The target is a Streptomyces protein of peptidase inhibitor family I36.

Target sequence: MRLRTALSVAAAAAFVIGPTTIAPAQAGQQPALIRGEVCFWPEPNMMGPGGGWCYSGTGYTDVPARIHDHAGSFESRSDDTVYAIDHPRWGGCTYRTIPGRAYDMDWRADDDFGNKIDGVSDSKGDCQPG

Starting binder sequence: LMEQAKLVLKLQYGLEADAAEPGTENGKPYFLFYLTVKGEKAEIKIYIVKNEKGKNIFQTSKEDKEELERLSALAQ

The predicted pose of the binder on its target:
């Protein structure tokens, strides 16, 4: 970074790559017409290999492998609740509520559901509270 | 805890607060951040709420989320 002059560590924030990154590659931003995204990262503080993965909100979607059973942090820019979903080996499903406009910087420490997440949905369906 | 809330601003919005102070509003604790972006001064509250396990997480009002998004875009 040319601005190296001072900001050695504070940021990690290479401008173009915010936790960084990604905006271009992927996932994405969604049109504001419906609701904001809910994003998960493999590690705390919105970090981790492969970066975040964002759910933009209709129906059930499996999380990618880097998030599966390993979601260390989340950010919701949605005004609405969404649901993290786990499918136990024995059948059925459980859910955990992800509140709107919320941030958990170390989700697996705050809630063991981060160790077992399989997907995200805009509905809890017939799942039991996990 | 204040430092994690500062990380939300920095990592997710690219914003760095000039100052911060804790407060309460009708029993709800929060951190109030004072920001300057391209000469414009702003104030943003980040509330501290309990999750289903009784642990602290952060939440913003709808209005302040929109303001953070506006300020983030302005800072670009």
């Amino acid at each position: 970074m040319r601005l190296r002059t001072a900001l050695s560590v504070a940021a990690a924030a290479a401008f173009v790559i915010g936790p960084t990154t990604i905006a271009p590659a992927q996932a994405g931003q969604q049109p504001a017409l419906i609701r904001g995204e809910v994003c998960f990262w493999p590690e705390p503080n919105m970090m981790g290999p492969g970066g975040g993965w964002c759910y933009s909100g209709t129906g059930y979607t499996d999380v990618p492998a880097r998030i599966h059973d390993h979601a260390g942090s989340f950010e919701s820019r949605s005004d609405d609740t969404v649901y993290a979903i786990d499918h136990p080996r024995w059948g059925g499903c459980t859910y955990r509520t992800i509140p709107g406009r919320a941030y958990d910087m170390d989700w697996r420490a705050d809630d063991d559901f981060g160790n077992k997440i399989d997907g995200v949905s805009d509905s809890k369906g017939d799942c039991q509270p996990g | 805890l204040m430092e994690q809330a500062k990380l939300v601003l920095k990592l997710q919005y690219g914003l760095e607060a000039d100052a911060a102070e804790p407060g309460t509003e009708n029993g709800k604790p929060y951190f109030l951040f004072y920001l300057t972006v391209k000469g414009e001064k702003a104030e943003i509250k980040i509330y501290i709420v309990k999750n289903e396990k009784g642990k602290n997480i952060f939440q913003t009002s709808k209005e302040d989320k929109e303001e953070l998004e506006r300020l983030s875009a302005l800072a670009q």

All structures and binding effects described here are computed, and only experiment could confirm them.

## Trial 1: Position 58

The first mutation is Phe58→Gln, in the binder's fourth strand, where Phe58 lies against target Tyr103 and pairs with it through backbone hydrogen bonding. Carrying this mutation, the binder is predicted to attach less firmly, so the starting sequence remains the working design. Gln58 keeps the pairing and adds a hydrogen bond to Tyr103, but binder Tyr13 loses its own. An aromatic ring probably suits this tyrosine better than a polar amide does.

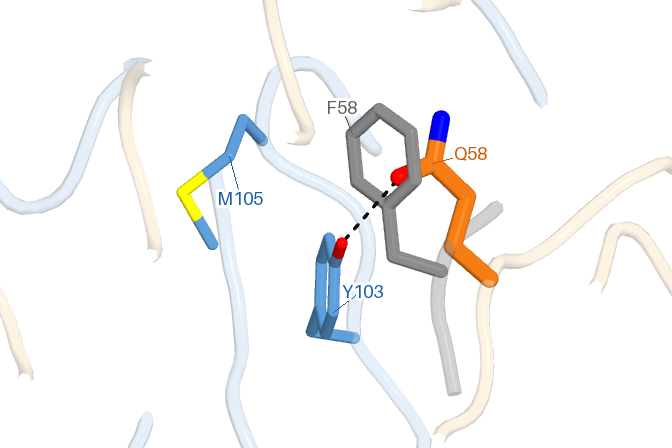
Phe58→Gln near target Tyr103 and Met105, with the old side chain gray, the new one orange and target residues blue. In every panel, a dashed line is a polar contact in that particular model; only those that persist from model to model count as bonds in the text.

## Trial 2: Position 10

Lys10→Glu reverses a charge in the first helix, at a position with no lasting target contact. The variant keeps roughly the same predicted affinity and is not retained. Glu10 also stays clear of the target, which may explain the tolerance.

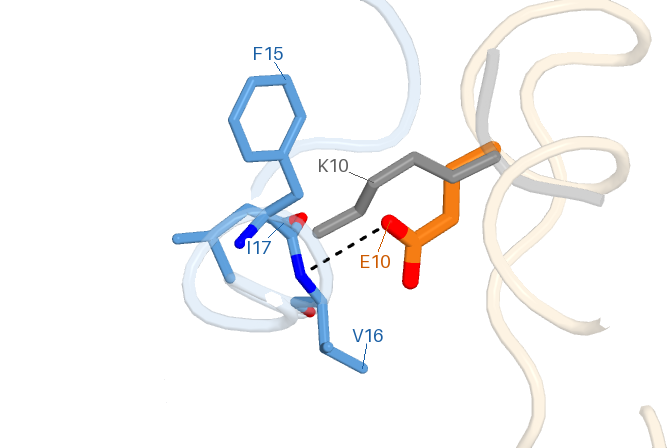
Lys10→Glu, with the old binder overlaid on the new pose, and target Phe15, Val16 and Ile17.

## Trial 3: Position 12

Gln12→His alters a first-helix residue that touches target Met46 and hydrogen-bonds to target Glu75 and, through its backbone, Arg77. On this prediction, the mutation would make binding weaker, and it is dropped. His12 preserves those contacts and also reaches target Tyr103. The contacts offer no clear explanation, though the rigid ring may fit awkwardly.

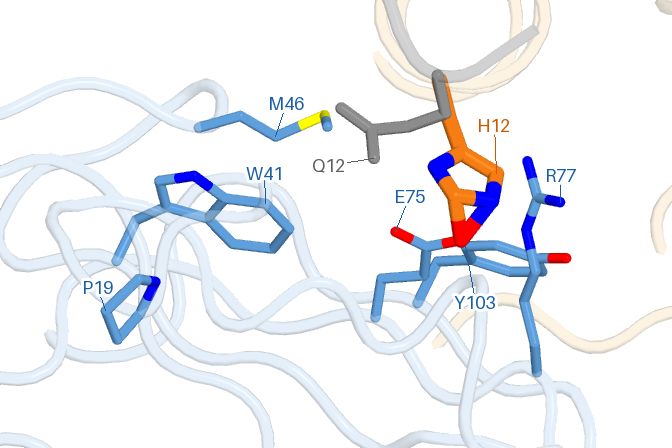
Gln12→His among target Met46, Glu75, Arg77 and Tyr103.

## Trial 4: Position 12

Gln12→Ala cuts the same side chain, which meets target Met46 and Glu75, back to a methyl group. With alanine here, the binder is expected to attach more firmly, and this becomes the working design. Ala12 keeps the Met46 contact and the backbone bond to target Arg77 but gives up Glu75. Alanine's small size and preference for helices probably outweigh the lost hydrogen bond, which has to compete with water.

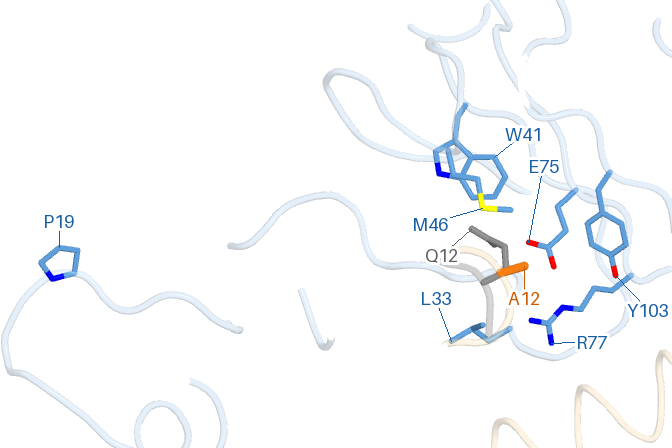
Gln12→Ala with target Met46, Glu75, Arg77 and Tyr103.

## Trial 5: Position 60

Thr60→Val exchanges a hydroxyl for a methyl in a loop residue whose backbone hydrogen-bonds to target Arg101. The variant's computed affinity is about the same, and Thr60 stays. Val60 additionally touches target Tyr103, but the backbone bonds persist and likely matter more than the side chain.

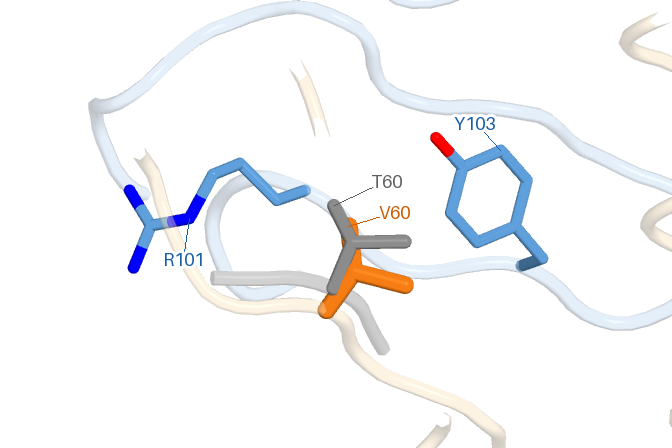
Thr60→Val beside target Arg101 and Tyr103.

## Trial 6: Positions 12, 53 and 58

Ala12→Glu, Lys53→Asn and Phe58→Tyr are made together. Ala12 contacts target Met46 and Arg77, loop residue Lys53 touches target Asp111 near Arg96, and Phe58 pairs with target Tyr103. On this prediction, the set would make binding much weaker, and it is discarded.

The binder changes position, with Asn53 against Arg96 and Tyr58 still paired. Glu12 forms a salt bridge with Arg77 but sits close to target Glu75. Repulsion between these acids is plausible, although no mutation is tested alone.

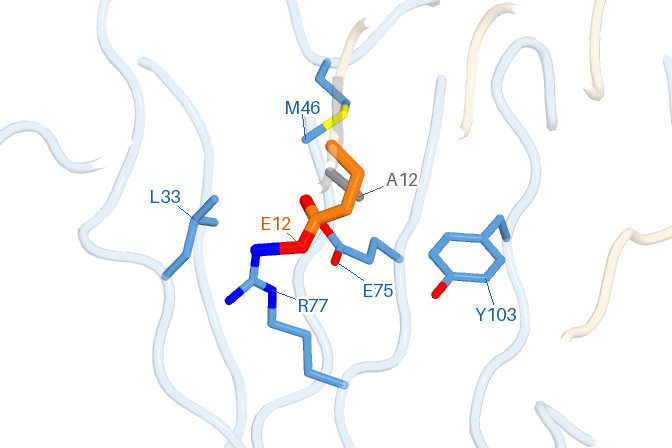
Ala12→Glu with target Met46, Glu75 and Arg77.

## Trial 7: Positions 13, 51 and 62

This trial combines Tyr13→Gln, Asn51→Lys and Lys62→Asn. Tyr13, in the first helix, rests against target Arg77 and Tyr103. Asn51, in the third strand, hydrogen-bonds to the backbone of target Asp110, and Lys62, in the second helix, touches target Asp79 and Arg101. Carrying all three mutations, the binder is predicted to attach far less firmly, so none is kept.

The binder settles differently, with Lys51 bridging to target Asp111 near the like-charged Arg96, and Asn62 bonding to Arg101. Gln13 still hydrogen-bonds to Tyr103 but lacks the ring's packing, one possible cause of the decline.

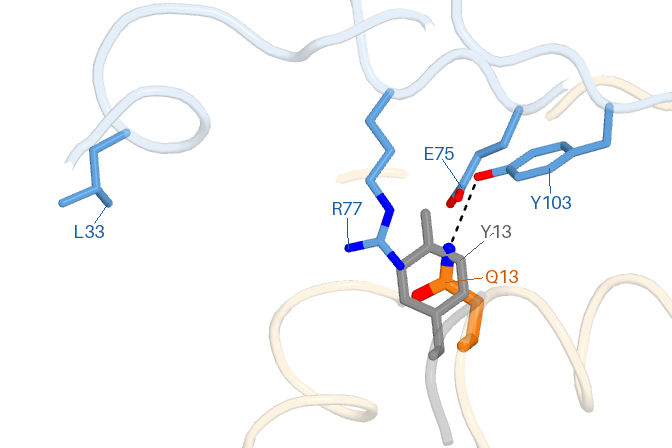
Tyr13→Gln near target Arg77 and Tyr103.

## Trial 8: Position 52

Glu52→Asp shortens a loop residue that touches target Arg96 and hydrogen-bonds to target Thr97. The variant essentially keeps its modelled affinity and is not adopted. Asp52 reaches both partners and also bonds to the Thr97 backbone, suggesting that either length serves.

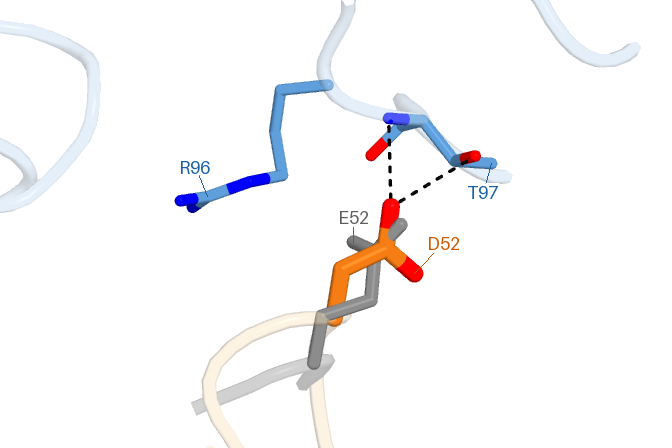
Glu52→Asp beside target Arg96 and Thr97.

## Trial 9: Positions 4, 47 and 65

The mutations are Gln4→Lys, Tyr47→Trp and Lys65→Leu. Gln4, in the first helix, grazes target Met105, while Tyr47, in the third strand, has no stable target partner. Lys65, in the second helix, lies along target Arg77 and Arg101, bonds to the Arg77 backbone and forms a salt bridge with target Asp79. On this prediction, the combination would make binding stronger, and all three enter the working design.

Lys4 only brushes target Asp106, and Trp47 stays off the interface. Leu65 loses the polar links but still lies against both arginines, and binder Thr60 now touches target Tyr103. Leucine may suit the arginines' hydrocarbon stems, but its share of the gain cannot be separated.

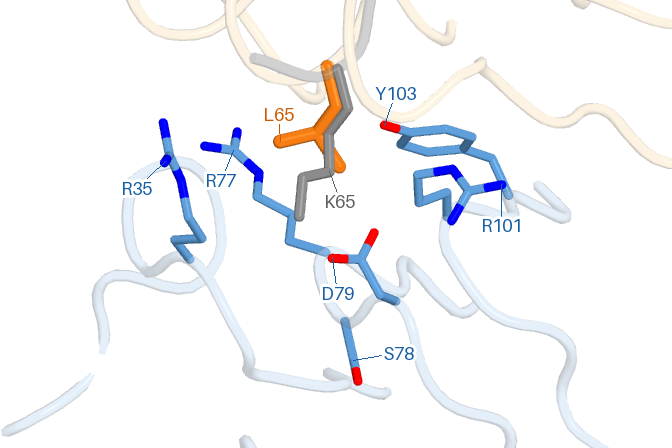
Lys65→Leu with target Arg77, Asp79 and Arg101.

## Trial 10: Position 8

Val8→Trp enlarges a first-helix residue nestled against target Tyr103 and Met105. Carrying tryptophan, the binder is expected to hold less firmly, so Val8 stays. Trp8 keeps both contacts and hydrogen-bonds to target Glu75, but binder Tyr13 loses its hold on Tyr103. The large indole seems to gain its contacts at a neighbor's expense.

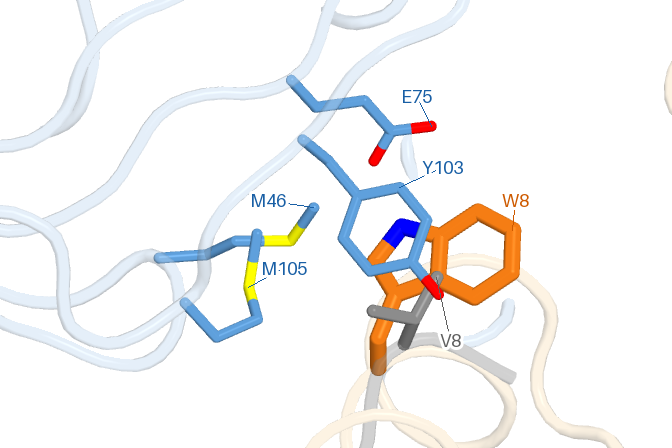
Val8→Trp, with the old binder overlaid on the new pose, near target Glu75, Tyr103 and Met105.

## Trial 11: Positions 11, 12 and 65

Leu11→Tyr, Ala12→Ile and Leu65→Ile involve both helices. Leu11 touches target Asn45, Ala12 meets target Met46 and Arg77, and Leu65 lies against target Arg77 and Arg101. The variant loses a great deal of predicted affinity and is set aside.

Tyr11 adds target Met105, and Ile65 keeps both arginines. Ile12 extends to target Glu75 and Tyr103 but loses the backbone bond to Arg77. Crowding at position 12 may contribute, as may placing β-branched residues in helices.

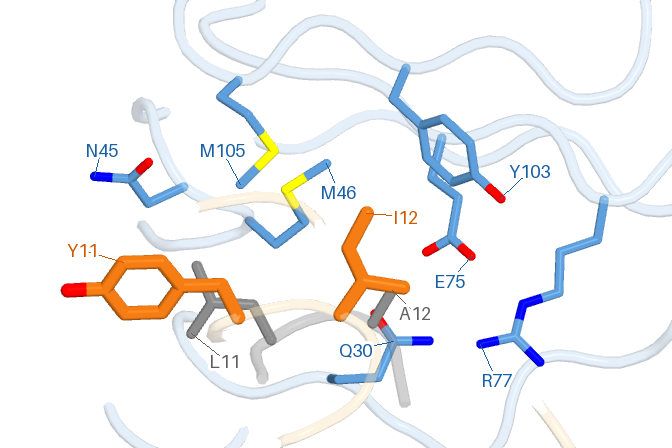
Ala12→Ile and Leu11→Tyr with target Asn45, Met46, Glu75 and Met105.

## Trial 12: Positions 52, 57 and 62

Next come Glu52→Leu, Ile57→Met and Lys62→Tyr. Glu52 now has a salt bridge with target Arg96, and Lys62 has one with target Asp79. Ile57, in the fourth strand, touches target Pro99 and Asp104. On this prediction, binding would be little different, and the working design stands. Met57 keeps isoleucine's partners, while Leu52 and Tyr62 give up the salt bridges, which therefore appear dispensable.

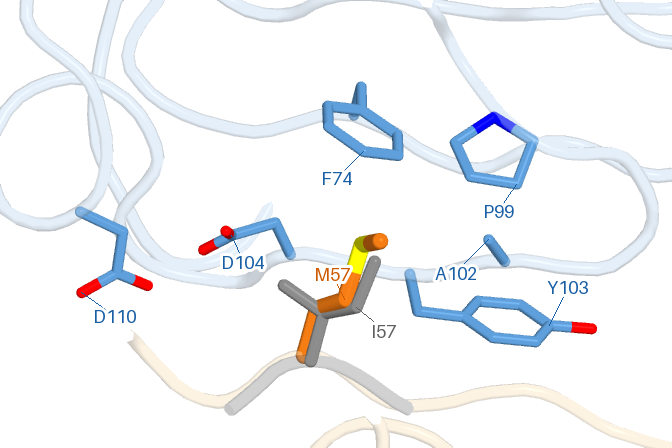
Ile57→Met near target Pro99 and Asp104.

## Trial 13: Positions 11, 52 and 65

Leu11→Tyr, Glu52→Tyr and Leu65→Trp place aromatic rings where the binder meets, respectively, target Asn45, Arg96 with Thr97, and Arg77 with Arg101. So altered, the binder is predicted to attach much less firmly, and the set is dropped.

Tyr11 adds target Met46, Tyr52 keeps only Thr97, and Trp65 reaches target Arg35 as binder Glu69 ceases to lie against it. Bulk at position 65 may disturb its neighbors. Tyr11, shared with trial 11, is another suspect, but neither is isolated.

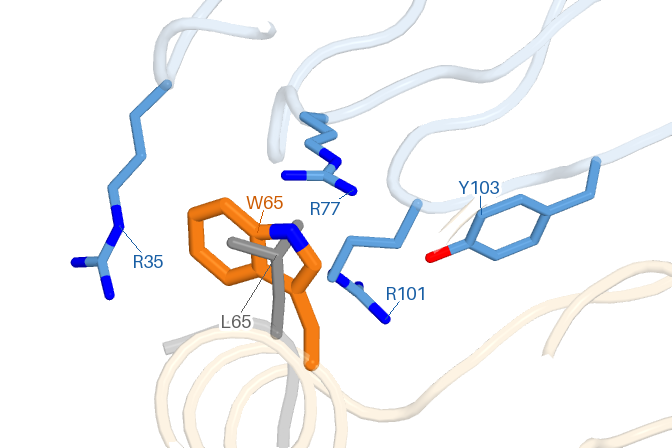
Leu65→Trp among target Arg35, Arg77 and Arg101.

## Trial 14: Positions 53, 59 and 76

This trial joins Lys53→Leu, Gln59→Lys and Gln76→Ala. Lys53 touches target Asp111, Gln59 in the fourth strand meets target Arg101 and bonds to the Gly100 backbone, and terminal Gln76 makes no persistent target contact. The variant roughly keeps its predicted affinity and is not carried forward. Leu53 and Lys59 preserve the Asp111 and Gly100 interactions, perhaps explaining why little changes despite the new positive charge near Arg101.

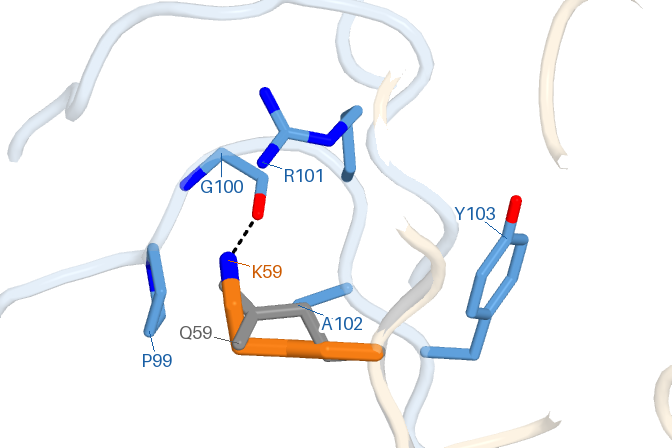
Gln59→Lys beside target Gly100, Arg101 and Ala102.

## Trial 15: Positions 52, 69 and 72

Glu52→Phe accompanies Glu69→Val and Ser72→Val, the latter two in the second helix. Glu52 engages target Arg96 and Thr97, Glu69 forms salt bridges with target Arg35 and Arg77, and Ser72 has no regular target partner. On this prediction, the set would leave binding about the same, and it is not kept. Phe52 rests against Arg96, and both valines meet target Leu33. New hydrophobic contact may offset the lost charge pairs.

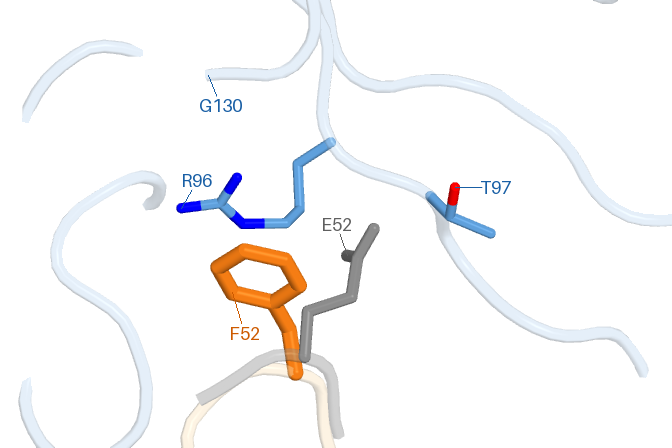
Glu52→Phe near target Arg96 and Thr97.

## Trial 16: Position 62

Lys62→Arg replaces a residue that touches target Arg101 and forms a salt bridge with target Asp79. Carrying arginine, the binder is expected to attach about as firmly, so Lys62 stays. Arg62 loses the Arg101 contact but keeps the bridge, as its conserved charge would suggest.

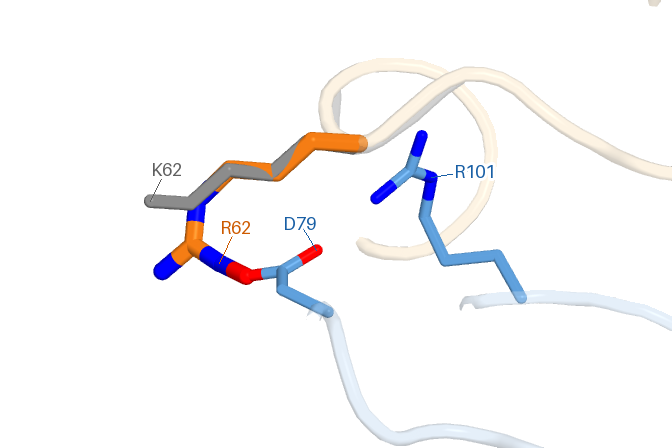
Lys62→Arg with target Asp79 and Arg101.

## What the predictions favor

The best design is that of trial 9, which carries Gln4→Lys, Gln12→Ala, Tyr47→Trp and Lys65→Leu. It is predicted to bind far better than the start, with a confidently modelled interface.

Final binder sequence: LMEKAKLVLKLAYGLEADAAEPGTENGKPYFLFYLTVKGEKAEIKIWIVKNEKGKNIFQTSKEDLEELERLSALAQ

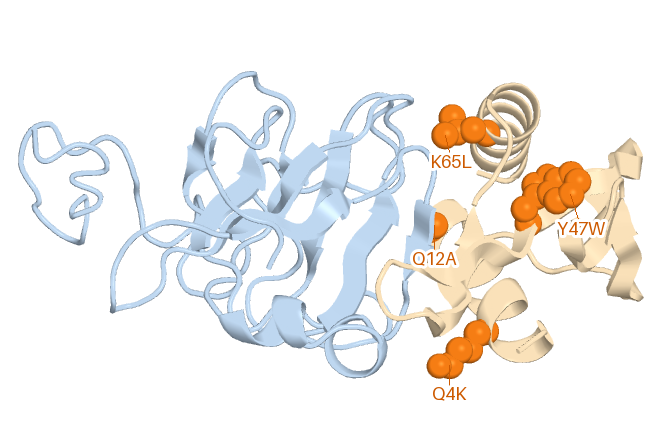
The whole final complex, with the target pale blue, the binder pale orange and side chains that differ from the start as orange spheres.

The predictions favor a binder organized around target Tyr103. Binder positions 58 and 60 pair their backbones with target Tyr103 and Arg101, while compact Val8 and aromatic Tyr13 and Phe58 surround the tyrosine. Position 12, beside target Met46 and Glu75, does best with alanine, the only gain traced to a single mutation. Leucine at 65, against target Arg77 and Arg101, and at 11, against target Asn45, also appears favorable, though that evidence comes from combined mutations.

Binder positions 52, 53, 57, 59, 62 and 69 can accept other side chains, and the salt bridges among them seem replaceable. The changes to avoid are tryptophan at 8, larger residues at 12, and glutamine in place of the ring at 58 or, less certainly, at 13. In these models, an extra hydrogen bond does not make up for disturbing the fit around target Tyr103.